Student: The target is a DUF3710 domain-containing protein from Bifidobacteriaceae.

Target sequence: MGWLFGRSKEVKSSKDVDEVVKLKTGPWDFNDEDAPDFSDYLDFGSIYIPYFQGIELRVKKQRENGQVIGATVTYGSSSVEVEAFAAPKSTGIWNEVCKDLLDGNSQACTAQGEFGTELLLPVKVGEKSITTRIVGVDGPRWMLRGVFSGPAATELAENNNETKQLDEWFKGIVVNRGEEPLAPRDLIPMHEPLTREEKESAQKLEENNDESNSSSEENADDALKKEDKPLGYDQQVDVKTTLSRGPMFSEVR

Starting minibinder: MDFLKSIISFLKMVLEELENPDLFPPPSPSSRRRSRLRYRRYPLKTDPGSPFKYFAVAFYDEEE

In silico complex, binder last:
């Protein structure tokens, strides 16, 4: 009874949507020198996510083509789904997205939180109405959206460990916009998650094929993106090979 | 409203997970063949009419 209502009432201003979320506290841009060391993160292409003991990872795919379109982690009874979207060079998009959602959903409201303006949106699932906490963070040419459910959506971090842990997890995310031309609000392309070990194995195979650049492995991390090429454990694998992927990583079609 | 369909699909997955805790970290290290990189994926029970599917990812890294 008081969680959503209280959260809304604690907002110092109902329409102070002009505040800018600071990138220095995370989530981070891939090219930000202040970003955390994400060498051990799970690499989804558009985002790199940290993981720690106790979280459960899920991958969201489009049913018709198998494309990865989101990542979800669960911690305790709380979950968060994250996706990164393209944004214009000159401005963020979260404020406009919030306005659109508020205009389209009369039961939605805003609150000020760890990540700036957050949207509290009741969503009807079957006969239940479930409140979600939606967070958007603008970065260079991207916007990262997190949709929180469970206690992490309704309880303040100071009062709930799941909220605290998932907020900290979300701050650790690194977003890689890449160079692909995309319209504003388009999802930045994702792929199956890759661990550091899988990326290192793929780079060794590329090194054997790219003999002239054996020393560029360190540059590949910074330069421009060798990750565009072979993805993961099945590095000669592209989307096509996903249809017949190695048995370890794609048992579902 | 694509946003709403996406969120509803996510919430349905969450509700199914709460009722079915079969998706948990690696059960056993059959992996001693090193498979800390091994992922097991299985589809979650989702609405058959949903345009989305979810897959759980379990880590089999037992060296930690």
């Amino acid at each position: 009874m008081g969680w959503l209502f209280g959260r809304s009432k604690e907002v110092k201003s109902s329409k102070d949507v002009d505040e800018v979320v600071k990138l220095k506290t995370g989530p981070w841009d891939f090219n930000d020198e202040d970003a955390p060391d994400f060498s051990d993160y799970l690499d989804f292409g558009s985002i790199y996510i940290p993981y720690f003991q106790g979280i459960e990872l899920r991958v969201k795919k489009q049913r018709e083509n198998g494309q990865v379109i989101g990542a979800t982690v669960t911690y305790g009874s709380s979950s968060v789904e994250v996706e990164a979207f393209a944004a214009p060079k000159s401005t963020g998009i979260w404020n406009e997205v919030c306005k659109d959602l508020l205009d389209g959903n009369s039961q939605a409201c805003t609150a000020q939180g760890e990540f700036g303006t957050e949207l509290l949106l009741p969503v009807k699932v079957g006969e239940k109405s479930i409140t979600t906490r939606i967070v958007g963070v603008d970065g260079p040419r991207w916007m990262l959206r997190g949709v929180f459910s469970g206690p992490a959506a309704t309880e303040l971090a100071e009062n709930n460990n799941e909220t605290k842990q998932l907020d900290e997890w979300f701050k650790g995310i690194v977003v890689n916009r890449g160079e692909e031309p995309l319209a504003p609000r388009d999802l930045i392309p994702m792929h199956e998650p890759l661990t550091r070990e899988e990326k290192e194995s793929a780079q060794k195979l590329e090194e054997n094929n790219d003999e002239s650049n054996s020393s560029s492995e360190e540059n590949a991390d910074d330069a421009l993106k060798k990750e565009d090429k072979p993805l993961g454990y099945d590095q000669q694998v592209d989307v096509k090979t996903t249809l017949s992927r190695g048995p370890m990583f794609s048992e579902v079609r | 409203m694509d946003f709403l369909k996406s969120i509803i699909s996510f919430l349905k997955m969450v509700l199914e997970e709460l009722e079915n805790p079969d998706l948990f970290p690696p059960p056993s290290p059959s992996s001693r063949r090193r498979s800390r990189l091994r992922y097991r994926r299985y589809p979650l029970k989702t609405d058959p009419g949903s345009p989305f599917k979810y897959f759980a990812v379990a880590f089999y890294d037992e060296e930690e």

Tutor: All structures and outcomes here are computed predictions, untested by experiment.

Student: How would you rate L15F+L37D as a modification to the binder?

Tutor: Neutral, the predictions suggest. In the binder's helix, L15 rests against target V125 and I130, whereas F15 meets K128 instead. In its first strand, L37 only grazes the target, and D37 makes no lasting contact. The starting design remains the running best.

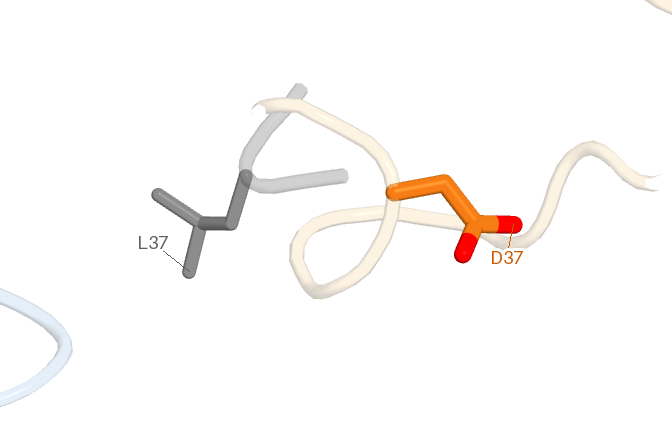
L37D, with no target residue near enough to draw; close-ups show old side chains in gray, new ones in orange and target residues in blue. Dashes in these pictures mark polar contacts in a single prediction; a bond that most other predictions lack is treated as absent in the text.

Student: Is F3W+L15I a neutral change as far as binding goes?

Tutor: Yes, it's predicted to be neutral, so neither edit stays. In the helix, the larger W3 keeps F3's contacts with target V97 and L101 and also reaches F85 and R145. I15 touches the same residues as L15. The pose shifts, and the added contacts bring no clear gain.

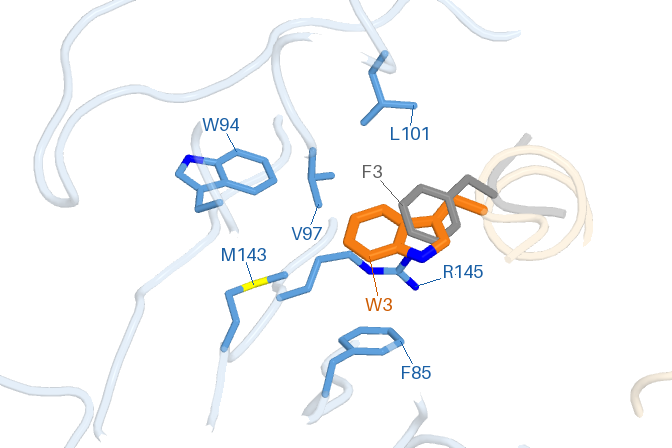
F3W with target F85, W94, V97, L101, M143 and R145.

Student: Does F10N+P51L help or hurt?

Tutor: It hurts predicted binding. The helix's F10 lies across target T72, S79, V80, E81, V147 and S149, while the small, polar N10 only hydrogen-bonds to T72 and touches E81. In a binder loop, L51 loses P51's backbone hydrogen bond to target R63. The binder adopts a different pose, and either edit could be responsible.

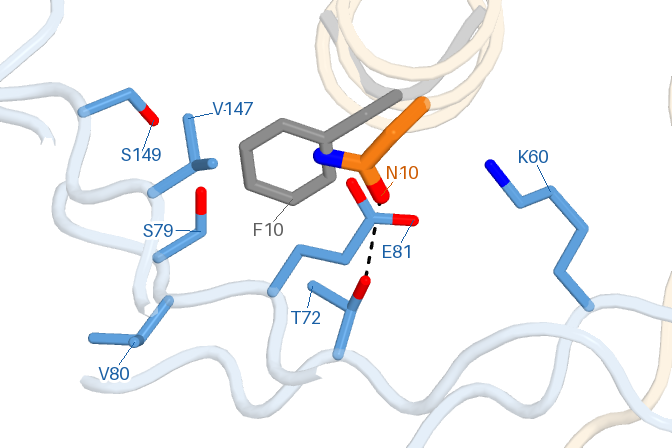
F10N with target T72, S79, V80, E81, V147 and S149.

Student: How does I7A+R41Y rate?

Tutor: Harmful, most likely. The helix's I7 sits against target V147, and R41 in the first strand forms a salt bridge with target E192. Alanine offers less hydrophobic surface, and tyrosine lacks the positive charge. Both losses may matter, but this variant can't be placed reliably, so its contacts are unknown.

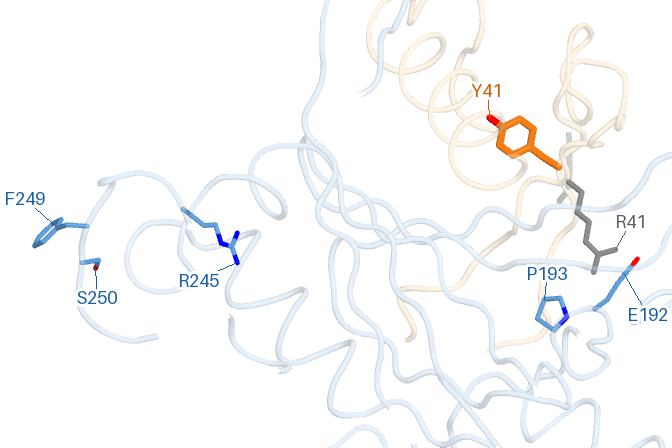
R41Y with target E192, P193, R245, F249 and S250.

Student: Is L11I+L18V a neutral change?

Tutor: Yes, as modelled. Both are helix edits. I11 retains target V123, I130 and T132 but loses V125, while position 18 has no stable contact before or after. The pose shifts, yet these similar hydrophobic side chains appear tolerated. The running best is unchanged.

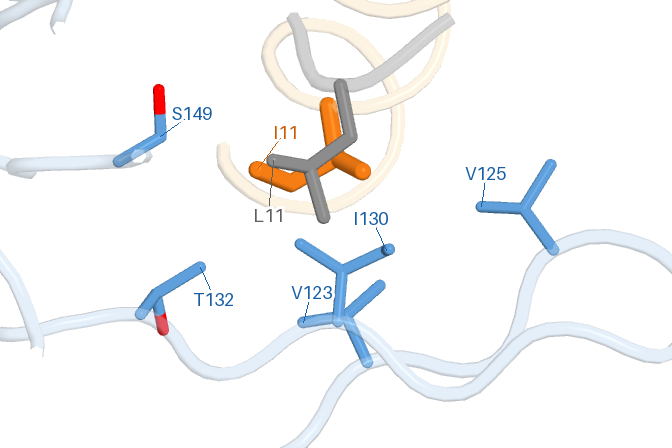
L11I with target V123, V125, I130, T132 and S149.

Student: Does K53E help or hurt?

Tutor: It helps predicted binding. In the binder's second strand, K53 lies against target R63, which is also positive. E53 forms a salt bridge with that arginine and preserves the backbone hydrogen bond to target K61. Complementary charge probably explains the gain, though the pose also shifts and binder T46 loses its bond to R63. This variant becomes the running best.

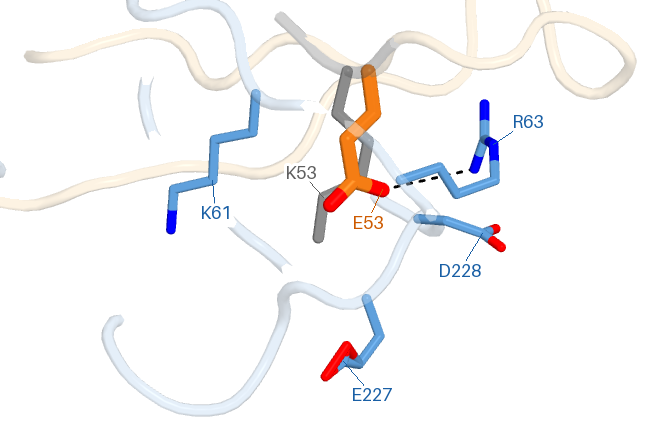
K53E with target K61, R63, E227 and D228.

Student: How would you rate D47Y?

Tutor: Most likely harmful. The loop residue D47 has a backbone hydrogen bond with target R63, which Y47 merely brushes. As the pose moves, binder F52 loses its bond to R63 too. A bulky ring may disturb how this loop fits around the arginine.

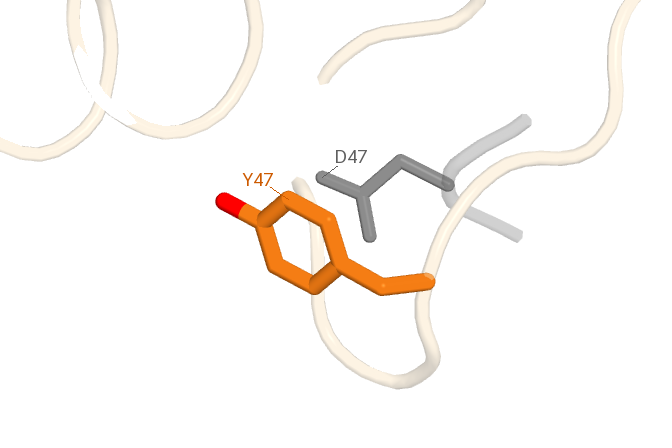
D47Y, with no target residue close enough to draw.

Student: Is P27Y+F52Y neutral for binding?

Tutor: Yes, it's expected to be. P27, in a loop, hardly reaches target E56, while Y27 gains a backbone hydrogen bond with target Y51. In the second strand, Y52 keeps F52's contacts with target K60, I69 and R63, so its hydroxyl adds nothing evident. The pose shifts, and neither edit is kept.

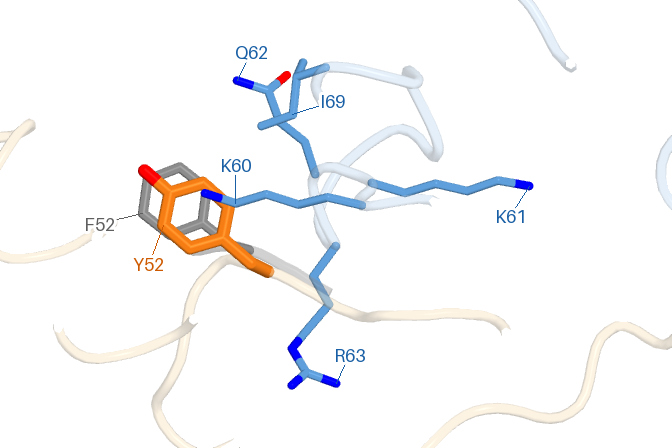
F52Y with target K60, K61, Q62, R63 and I69.

Student: Does E53R+Y54W help or hurt?

Tutor: It hurts, by the predictions. R53 retains the backbone pairing but replaces the salt bridge with a positive charge beside target R63. Next door, W54 keeps Y54's contacts with target K60 and E81 and adds R58 and T72, in a shifted pose. Repulsion would fit the earlier gain from K53E, although the tryptophan may share the blame.

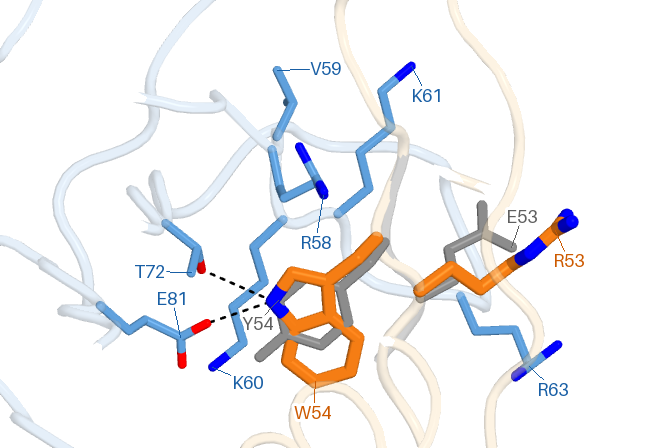
E53R+Y54W with target R58, K60, K61, R63, T72 and E81.

Student: What's your rating of F10V+A58Q?

Tutor: Beneficial, most likely, though the contacts don't readily explain it. V10 keeps only target E81 from F10's broad patch, and binder Y54 loses its hold on E81. Along the helix, V14 and L18 now reach target S79 and S77, respectively. Position 58, in the second strand, has no lasting contact either way. Neither edit can be credited alone, and both join K53E in the running best.

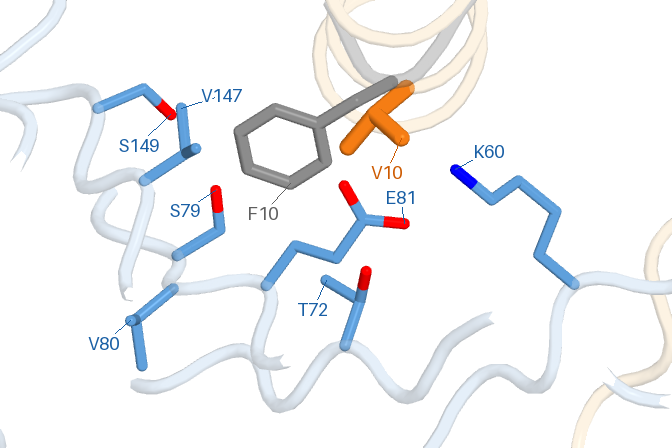
F10V with target T72, S79, V80, E81, V147 and S149.

Student: Is R41M+A56G a neutral change?

Tutor: No, it's predicted to be detrimental. M41 touches target V59 and E192 but cannot form R41's salt bridge. In the second strand, A56 rests on target R58, which G56 only skims, and the pose shifts. The missing charge could matter, as could glycine's flexibility in a strand that pairs with the target.

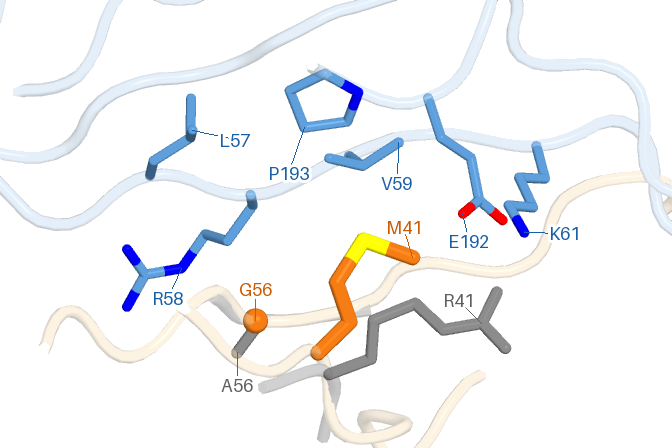
R41M+A56G with target L57, R58, V59, K61, E192 and P193.

Student: Does F3W+V10F help or hurt?

Tutor: It helps in the predictions. Here F3 touches target L101, I134 and R145, whereas W3 settles against F85, V97, M143 and R145, a largely hydrophobic patch suited to a big ring. F10 recovers its broad footprint, and binder S6 and Y54 gain hydrogen bonds to target E83 and E81, respectively. F3W was earlier part of a neutral variant, and removing F10 part of a beneficial one, so their value may depend on context. This becomes the running best, with K53E and A58Q retained.

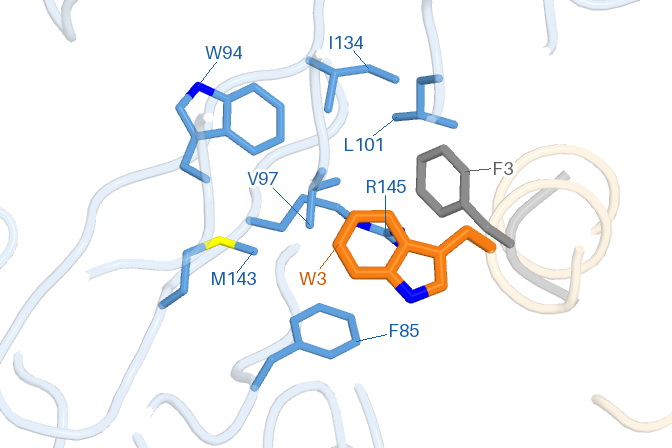
F3W with target F85, W94, V97, L101, I134, M143 and R145.

Student: How would you rate S28P+P29M?

Tutor: Harmful, most likely. Both sit in a binder loop, where S28 hydrogen-bonds to target E56 through backbone and side chain. P28, lacking both a hydroxyl and an amide hydrogen, loses those bonds and only grazes target Q53. Position 29 makes no stable contact as either residue.

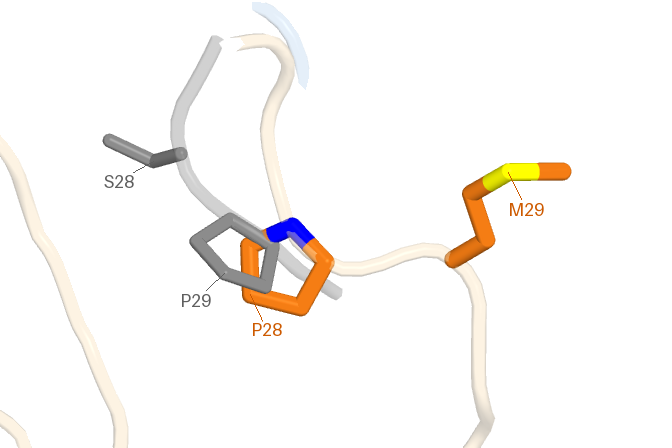
S28P+P29M, with no target residue near enough to show.

Student: Is S28P alone neutral?

Tutor: No, predicted binding is far worse. The bonds to target E56 vanish, and P28 finds no lasting partner. Farther along, binder R36 loses its salt bridge to target E197, and binder L37 loses target Y51 and T195, suggesting that proline disturbs the whole loop. The milder loss with P29M might reflect avoiding consecutive rigid prolines at 28 and 29.

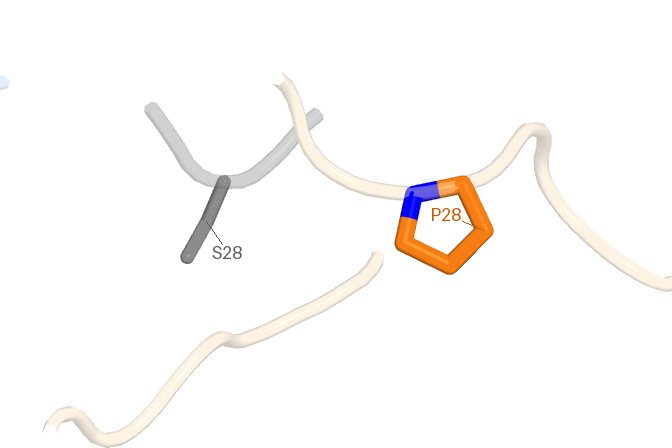
S28P, with no target residue within drawing range.

Student: Does R34P+S50E help or hurt?

Tutor: It's expected to hurt. Both are loop edits. R34 hydrogen-bonds to the backbone of target Y51, while P34 instead leans on L42 and Y51. E50 keeps S50's backbone bond with target R63. Binder R36 and L37 lose the same contacts as with S28P, which hints at the proline without isolating it.

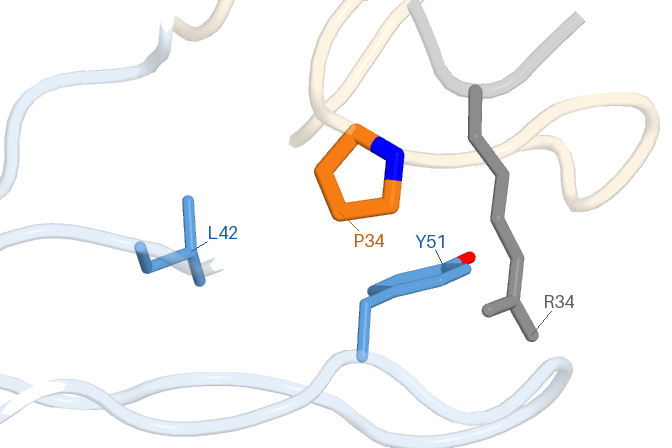
R34P with target L42 and Y51.

Student: How does R41L+P48E rate?

Tutor: Most likely harmful. L41 still touches target E192, but the salt bridge is gone, as is the one between binder R36 and target E197. In the loop, E48 has only glancing contact with target R63, like P48, so its charge seems to offer little compensation.

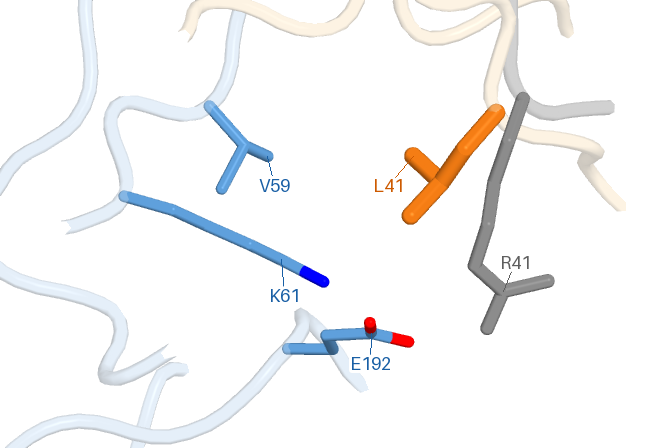
R41L with target V59, K61 and E192.

Student: Which design is best overall?

Tutor: The one carrying F3W+K53E+A58Q, with F10 restored. Its predicted binding is far better than the starting design's, and its interface is modelled with confidence.

Final sequence: MDWLKSIISFLKMVLEELENPDLFPPPSPSSRRRSRLRYRRYPLKTDPGSPFEYFAVQFYDEEE

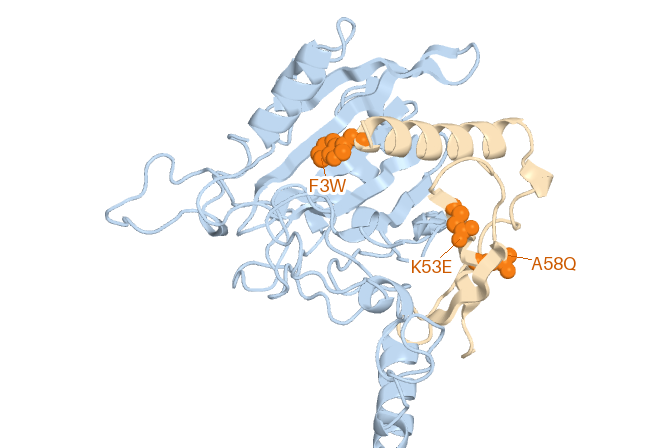
The final complex, with the target pale blue, the binder pale orange and side chains that differ from the start as orange spheres.

Student: What does this target want from a binder?

Tutor: The predictions favor a helix with a hydrophobic face: W3 against target F85, V97 and M143, I7 against V147, and L11 and L15 around V125 and I130. Binder position 10 covers the most surface as phenylalanine, though valine also appears in an improved variant. Positions 11 and 15 tolerate the hydrophobic replacements tried.

They also favor a strand whose residues 53, 55 and 57 pair with the backbone of target K61, V59 and L57, supported by aromatic side chains at binder 52, 54, 55 and 59. Charges should complement the target. The clearest case is glutamate at 53 facing target R63, followed by arginine at 41 facing target E192. In the loops, they favor keeping S28 for target E56 and D47 for target R63.

They argue against proline at 28 above all, and against tyrosine at 47 or a positive charge at 53. With less certainty, because the edits came in pairs, they also discourage replacing R41, alanine at 7, asparagine at 10, proline at 34, leucine at 51 and glycine at 56.